Mutating a minibinder against a DUF4304 protein

The target is a DUF4304 domain-containing protein from the bacterial phylum Pseudomonadota, and the sequence here may be just one domain of it.

Target sequence: MDAESFIASIHPLLKASGFKKSNATWRKDQGESVAVFNVQKSPWGGGAYCLNMGVYFHALGSEASPTESKCHVQRRLDVDSPASVVEAATEWFHARASLQGAALLAEADSKKGLVFHAVRTAASA

Starting minibinder, 64 residues: DDDDDSNNFNDPADAAVNVDVDKALEELEGEPVEEILDFFERDFARGKISPAQLLEVKRRLGLV

The predicted pose of the binder on its target:
């Protein structure tokens, strides 16, 4: 499945989950945070693409519509069926909807994804 | 509440964000080296950092 077909299939599923699409990025305000899902194409062509997830915390920054790379917790998701991807992403976003929740999960699982220092500092407070 | 129907993967807003490498490395201090490299390689692929900046990151990470 190419990137355009993947987007066409996942768009209605993400919209049903409360996301709003801008280009290849979907955003959902979770109250304390913004969940960000992004499809990134390879710059070298060949039809390859990556699925990027992030959560941006309003306590840590003032972006209303953050890009995925500005998110305070980030993870790449393996390409799979659109329904499986939405299920996995929704669970991941929900678990990290609050800064405290994200900080606790970062302490418990540090082997995949990225966590900004400011998130880890919130767990120490 | 506006959905955008375009599928533009080359949106300048998504690709044109300048990256402060020193600040980003400070935010990511202590994270796995592979994940830090992937973060900067994503931005390099988007045109947000130069080849010289990516090389500097690799030097800071002990990879070169």
């Amino acid at each position: 499945m190419d990137a355009e077909s993947f987007i066409a299939s996942i768009h209605p599923l993400l919209k049903a989950s409360g996301f709003k699409k801008s280009n290849a990025t979907w955003r959902k305000d979770q109250g304390e945070s913004v969940a960000v899902f992004n499809v990134q194409k390879s710059p070298w062509g060949g039809g390859a693409y990556c699925l990027n997830m992030g959560v941006y915390f309003h306590a840590l920054g003032s972006e209303a519509s953050p890009t995925e790379s500005k998110c305070h917790v980030q993870r790449r998701l393996d390409v799979d069926s659109p329904a499986s991807v939405v299920e996995a992403a929704t669970e991941w976003f929900h678990a990290r909807a609050s800064l405290q929740g994200a900080a606790l999960l970062a302490e418990a699982d540090s082997k995949k994804g990225l966590v900004f220092h400011a998130v880890r500092t919130a767990a120490s407070a | 509440d506006d959905d955008d129907d375009s599928n533009n993967f080359n949106d300048p807003a998504d690709a044109a964000v300048n990256v402060d490498v020193d600040k980003a490395l400070e935010e990511l201090e202590g994270e796995p080296v592979e994940e830090i490299l992937d973060f900067f390689e994503r931005d390099f692929a988007r045109g947000k950092i130069s080849p010289a900046q990516l090389l500097e990151v690799k030097r800071r990470l002990g990879l070169v």

The site is broad and largely polar. The target's K21 to A24 stretch meets the binder's long opening loop, its L114 to H117 stretch lies against the first helix and the loop after it, and its Q40, E68 and R76 face the second helix.

All structures and outcomes here are computed predictions, untested by experiment. Each design mutates the best binder so far, called the reference, and is compared with it.

The first design makes D3→R and D43→L. In the opening loop, D3 forms a salt bridge with target K15 and hydrogen-bonds to the K21 backbone, while D43, in the second helix, grazes target S69. The variant shows essentially unchanged predicted binding and is not kept. R3 finds no steady partner and L43 stays marginal, though new contacts elsewhere, including a backbone bond from binder N8 to target A24, may compensate.

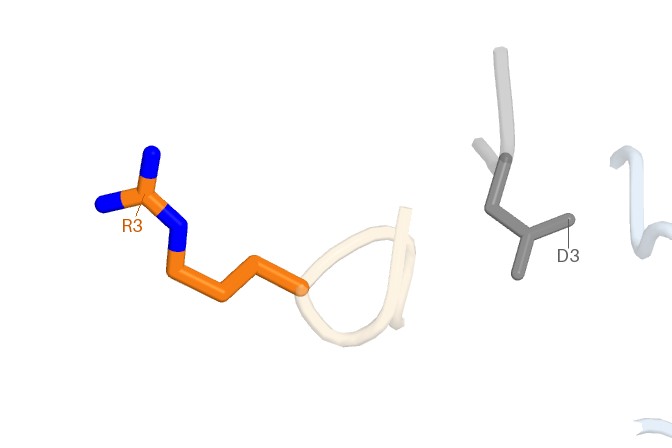
D3→R with the old binder overlaid on the new pose, old side chain gray and new orange; target residues, blue in the close-ups, are too distant to appear here. Each close-up shows one of several predicted models, with close polar atoms joined by dashes; only those that persist from model to model count as bonds in the text.

Next come S6→T, F9→I and L28→F. S6 hydrogen-bonds to target K21 and N23, F9 nestles among target A3, I7, A24, V39 and K41, and first-helix L28 rests on target L114 and F116. In this model, the trio appears to leave the binder worse at binding. No reliable pose emerges, so a poorer fit of the reshaped side chains is only a guess.

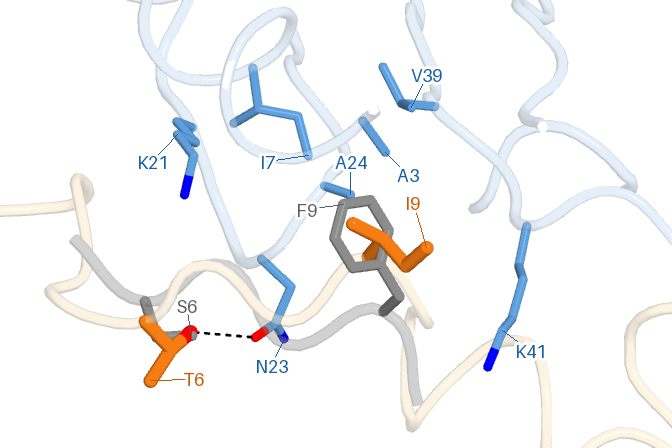
F9→I and S6→T, with target I7, K21, N23, A24, V39 and K41.

D14→Y and E31→L change two loop residues. D14 brushes target T67, whereas E31 lies against target L114 and V115, bonds to the V115 backbone and pairs with R120. What they do, basically, is sharply reduce predicted binding. The binder's placement is uncertain, but leucine cannot replace glutamate's polar bonds, which may contribute.

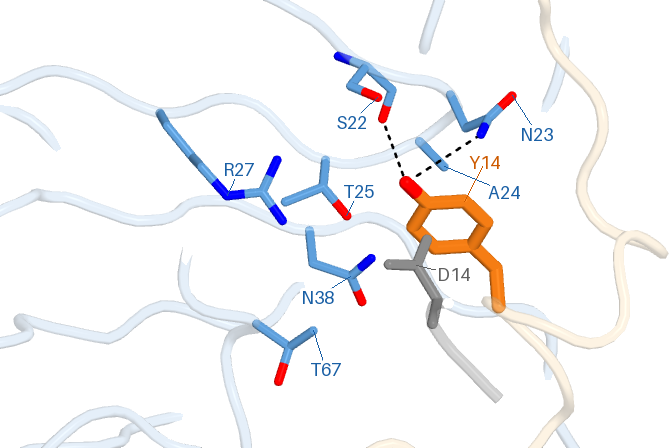
D14→Y, with target N23, T25, R27, N38 and T67.

E31→S and E35→F alter that same partner of target R120 and a second-helix glutamate resting on target G113 and L114. The computed binding call is a loss. There is no dependable structure to inspect, though serine, short and uncharged, is probably a poor partner for R120.

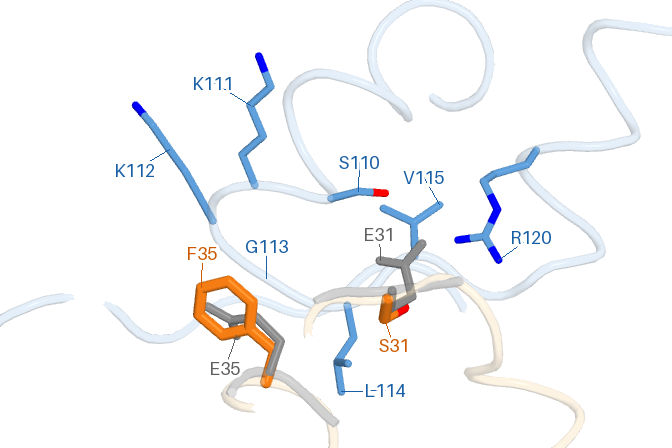
E35→F and E31→S, with target S110 through V115 and R120.

D1→G and L37→P replace residues with no steady target contact, one at the chain's tip and one in the second helix. The variant shows much poorer predicted binding. Contacts don't explain this, and the pose is unresolved. Proline lacks the backbone hydrogen a helix needs, so it may distort the helix that presents much of the interface.

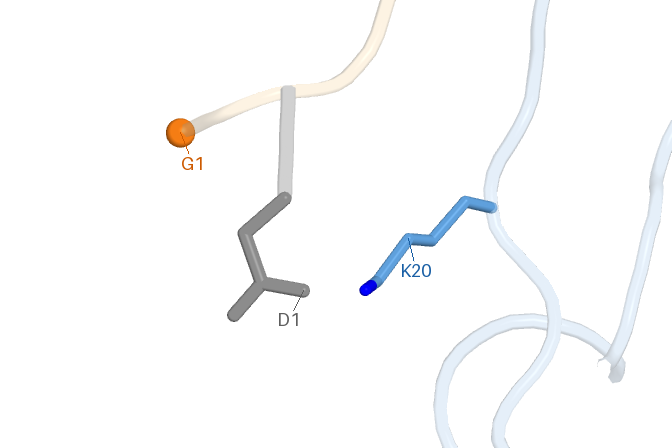
D1→G overlaid on the reference pose, with target K20.

E35→H and R42→L both fall in the second helix. E35 touches target G113 and L114. R42 forms a salt bridge with target E68, hydrogen-bonds to Q74 and, through its backbone, to Q40, and lies against the similarly charged R76. The pair appears to leave the modelled binder far worse at binding. No trustworthy pose results, but losing arginine's polar bonds may cost more than easing the repulsion saves.

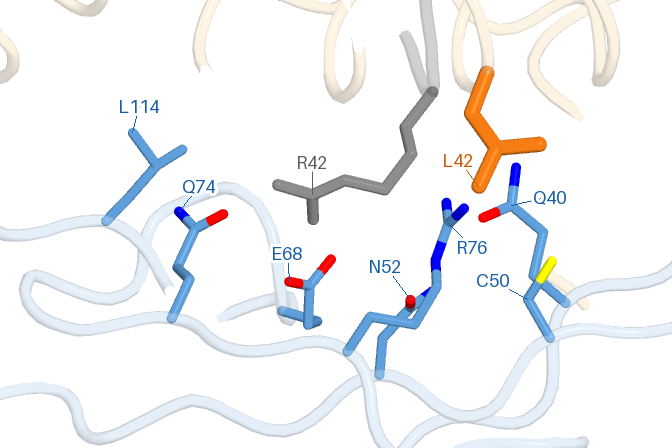
R42→L overlaid on the reference pose, with target Q40, E68, Q74 and R76.

D11→N and R42→W change that arginine again, along with a loop aspartate that hydrogen-bonds to target N23. Their effect is to cut predicted binding steeply. The new contacts are unknown, though tryptophan is bulky and has no charge to offer target E68.

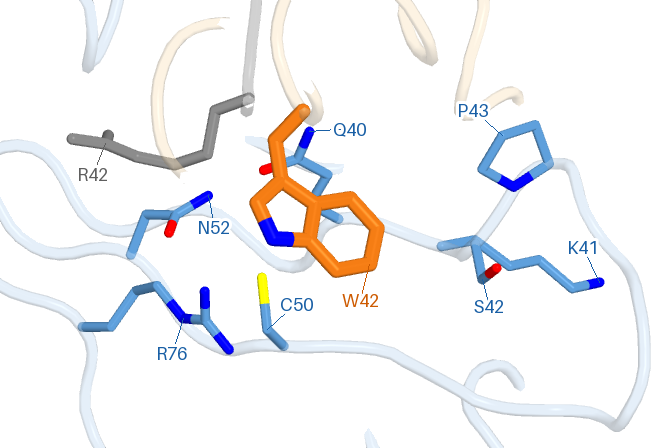
R42→W, with target Q40, P43, N52 and R76.

D3→W, V17→D and E31→V are all loop mutations. D3 pairs with target K15, V17 leans on K70, and E31 pairs with R120. The predicted call is a loss, with no settled pose. Two salt bridges become impossible, and any attraction between the new D17 and target K70 seems not to make up for them.

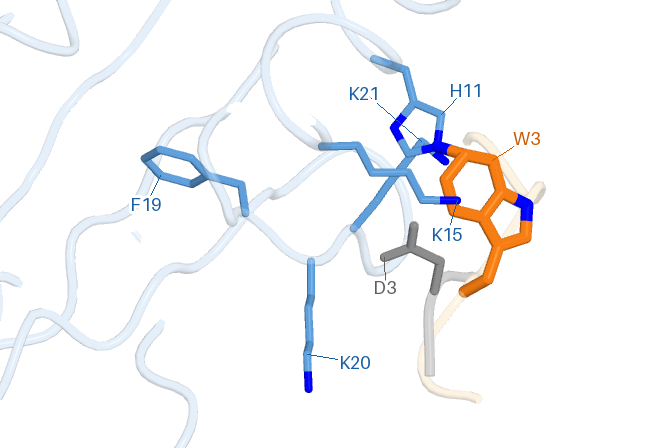
D3→W, with target H11, K15, F19, K20 and K21.

D3→H and A13→L replace the partner of target K15 and a loop alanine that skims target T67. This variant shows about the same predicted binding, and the reference stands. H3 holds no lasting contact, and L13 only grazes target S65. As with arginine at position 3, the K15 salt bridge looks dispensable, which points toward the other mutations in the previous design.

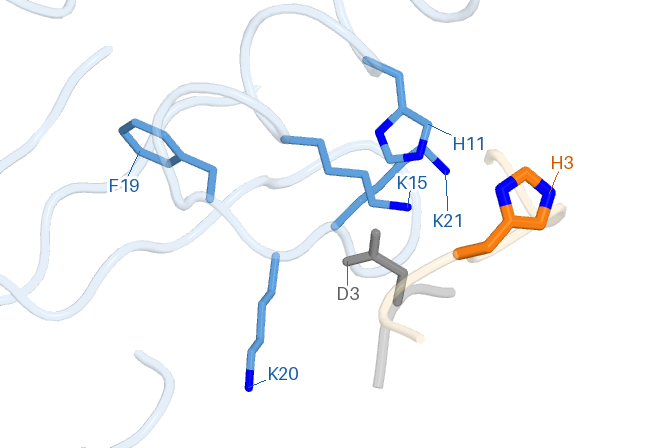
D3→H, with target H11, K15, F19, K20 and K21.

F9→Y adds a hydroxyl to the ring sitting among target I7, A24 and V39, while R46→L replaces a second-helix arginine that bonds to target N38 and Q40 and pairs with E68. In the model, the binder ends up far worse at binding. Its position is unreliable, and either a crowded hydroxyl or the missing arginine bonds could be responsible.

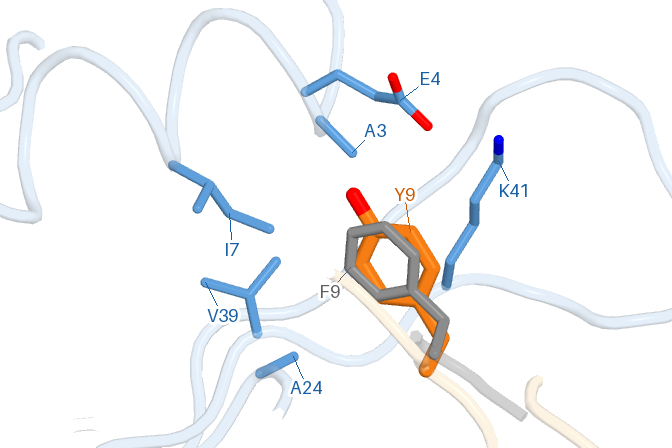
F9→Y, with target A3, I7, A24, V39 and K41.

S6→T and F9→Q revisit the serine bonded to target K21 and N23 and the ring in that mostly nonpolar patch. Basically, they leave predicted binding as it was, and neither is kept. T6 preserves serine's bonds, while Q9 hydrogen-bonds to the backbone of target V39 and K41 and rests against Q40 and K41. Binder V17 loses touch with target K70. Polar bonds can apparently stand in for aromatic packing here, and S6→T now seems an unlikely cause of the earlier loss.

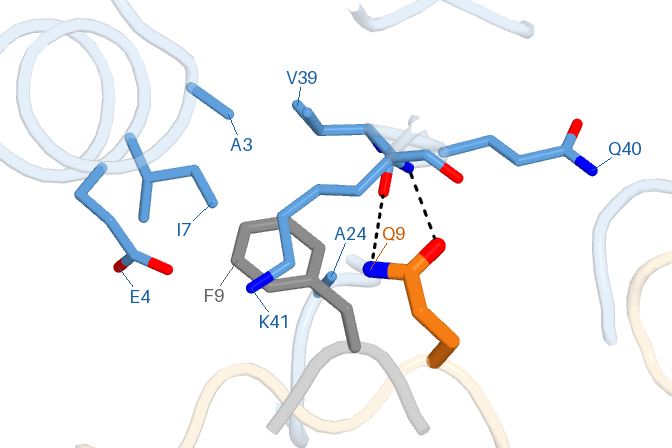
F9→Q, with target I7, A24, V39, Q40 and K41.

The next design combines D3→P, D4→G and K48→E. D3 contacts target K15 and K21, D4 hydrogen-bonds to K21 and N23 and touches S22, and K48, just past the second helix, bonds to target S69. The computed call is a loss. Without a firm pose the cause stays open, though proline and glycine may unsettle the backbone pairing with target K21.

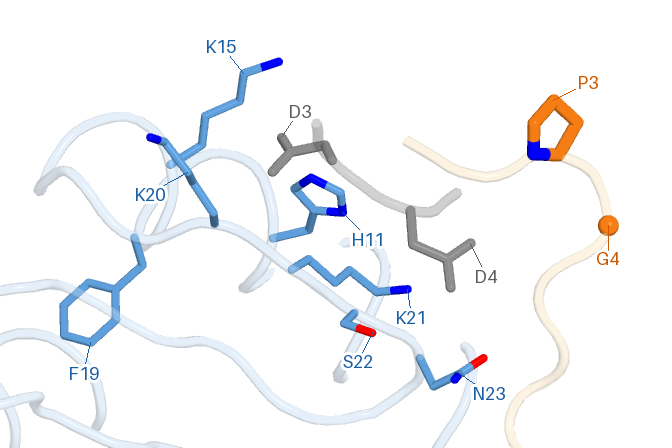
D4→G and D3→P overlaid on the reference pose, with target K15, K21, S22 and N23.

E27→L and R42→K change a first-helix residue that lies on target F116 and shares a backbone bond with H117, and the arginine linking target E68 and Q74. The variant shows poorer predicted binding and no clear pose. Lysine keeps the charge, so arginine's reach and forked tip may matter, although E27→L could also be the cause.

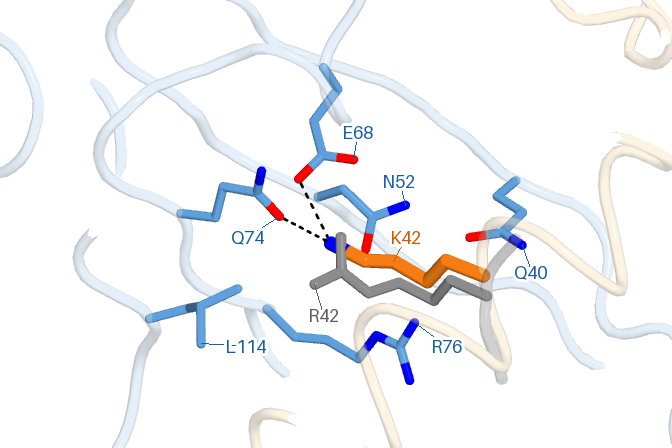
R42→K, with target Q40, E68, Q74 and R76.

L28→I and D43→E alter the leucine on target L114 and F116 and the aspartate that grazes target S69. In this model, they appear to leave the binder better at binding, and this becomes the reference. I28 keeps both partners, while E43 now hydrogen-bonds to S69. Binder F39 gains target S69 and loses F116, and the contacts of binder V17 with K70 and binder E35 with L114 disappear. Glutamate's extra reach is a plausible reason, but neither mutation is tested alone.

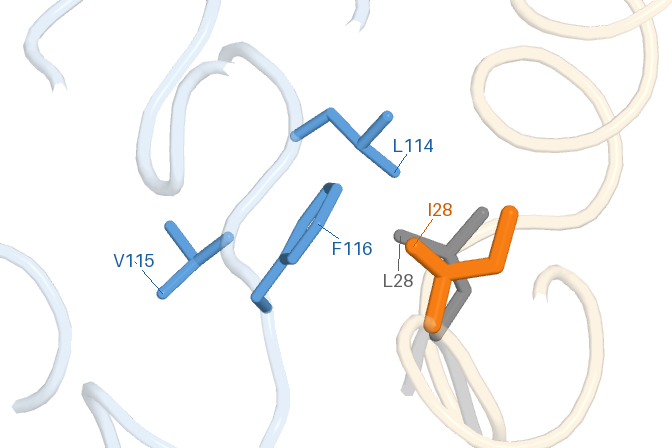
L28→I, with target L114, V115 and F116.

D1→Q and R46→H follow. In the new reference, D1 forms a salt bridge with target K15, and R46 bonds to target N38 and pairs with E68. Together the mutations greatly reduce predicted binding. The pose is uncertain, but histidine, shorter and mostly neutral, probably serves E68 poorly, as leucine would at this position.

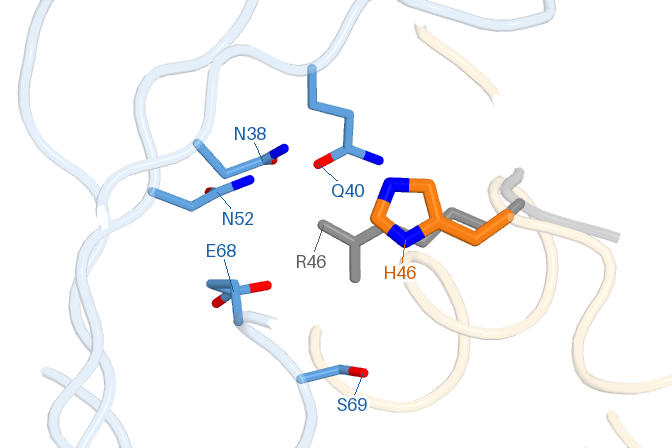
R46→H, with target N38, Q40, N52, E68 and S69.

D1→S, N18→P and E56→D change the same partner of target K15, plus a loop residue and a third-helix residue with no steady target contact. The predicted call is a gain, and all three join the reference. S1 only brushes K15, and a salt bridge that binder D11 had made with target R27 is lost, so the contacts don't explain the improvement. Proline might stiffen the loop usefully. Since D1 can be given up, R46→H looks the likelier cause of the preceding loss.

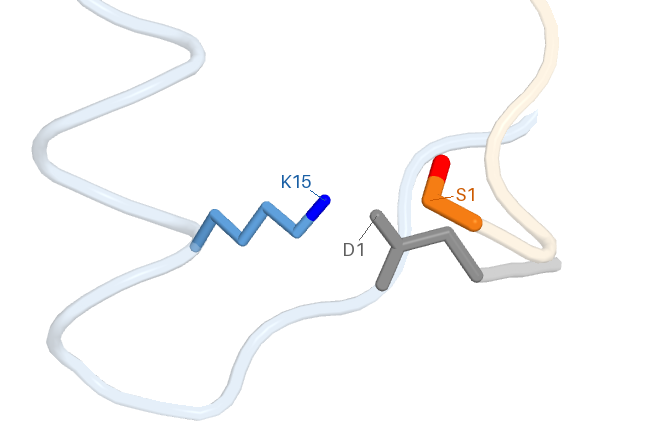
D1→S, with target K15.

N8→I and A16→G both sit in the opening loop, where N8 rests on target N23 and A16 has no steady partner. The variant shows better predicted binding and becomes the reference. I8 still touches N23 and adds a backbone-to-backbone bond with target A24, while binder D11 regains target R27. Isoleucine favors an extended backbone, which may help the loop align. Still, that bond appeared in the first design without a net gain, and glycine's flexibility may contribute.

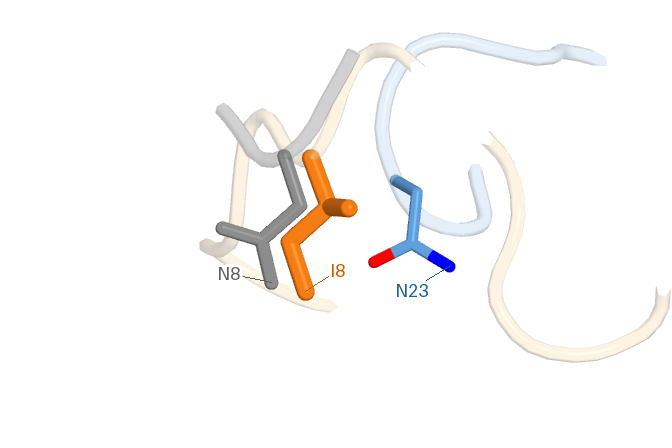
N8→I, with target N23.

E27→Y and R42→H replace the residue beside target F116 and H117 and the arginine bonded to target E68 and Q74. The modelled binder comes out far worse at binding. Y27 keeps the old contacts. H42 touches target Q40, P43, W44 and R76 and bonds to R76, but reaches neither E68 nor Q74, and binder D3 and D4 each lose a bond to target K21. The added packing apparently cannot replace those polar links.

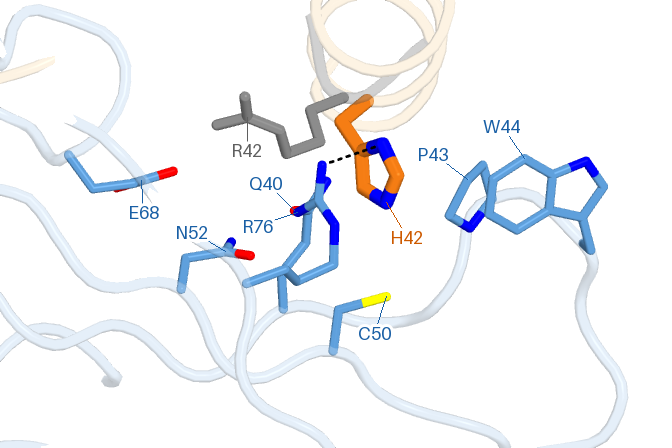
R42→H, with target Q40, P43, W44, E68 and R76.

S6→D and E35→F change the serine bonded to target K21 and N23 and a glutamate that now bonds to the backbone of target G113. What they do is reduce predicted binding. D6 has no steady contact, and binder D3 and D4 lose bonds to K21. F35 lies against target K111, G113 and L114 but gives up the hydrogen bond. A loosened loop may be the reason, though both designs containing E35→F fare worse.

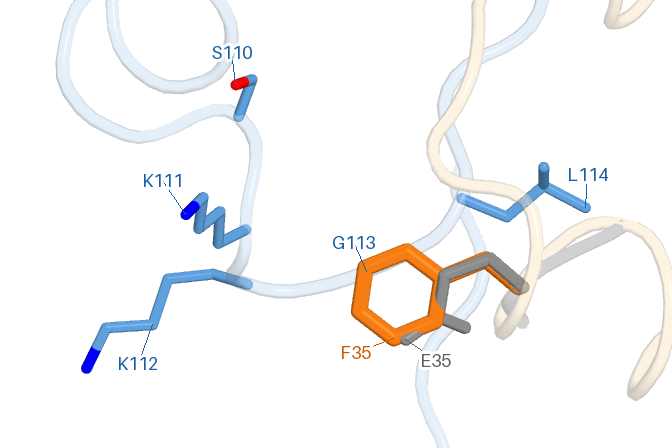
E35→F, with target S110, K111, K112, G113 and L114.

The best design overall carries D1→S, N8→I, A16→G, N18→P, L28→I, D43→E and E56→D. It is predicted to bind far better than the start, with a confidently modelled interface.

Final sequence: SDDDDSNIFNDPADAGVPVDVDKALEEIEGEPVEEILDFFEREFARGKISPAQLLDVKRRLGLV

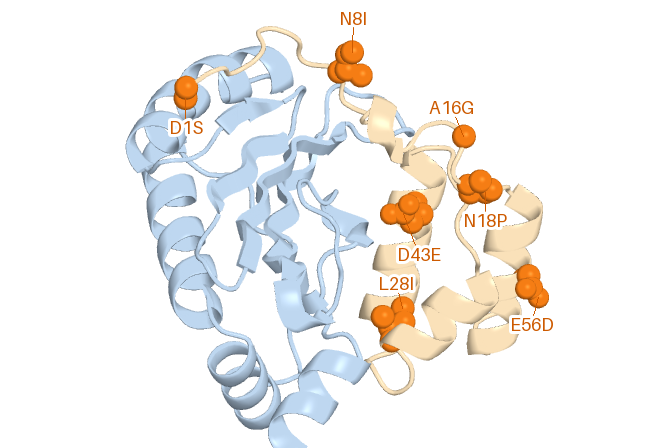
The final complex, with the target pale blue, the binder pale orange and the side chains that differ from the start as orange spheres.

The predictions favor arginine at binder positions 42 and 46, where long, positive side chains pair with target E68 and bond to nearby amides, and glutamate at 31, facing target V115 and R120. Every design replacing one of these fares worse, though always alongside other mutations. Around them, the favored binder has nonpolar I28 and F39 against target L114, E35 bonded to the G113 backbone, and a glutamate at 43 long enough to reach S69.

In the opening loop, the predictions favor backbone pairing with target K21 and A24 through binder D4 and I8, with a small hydroxyl side chain at 6. Position 9 accepts phenylalanine or glutamine, and the acids at 1 and 3 appear optional. The changes to avoid are proline within the second helix, disruption of the loop's backbone pairing, and trading the charged side chains at 31, 42 and 46 for neutral ones.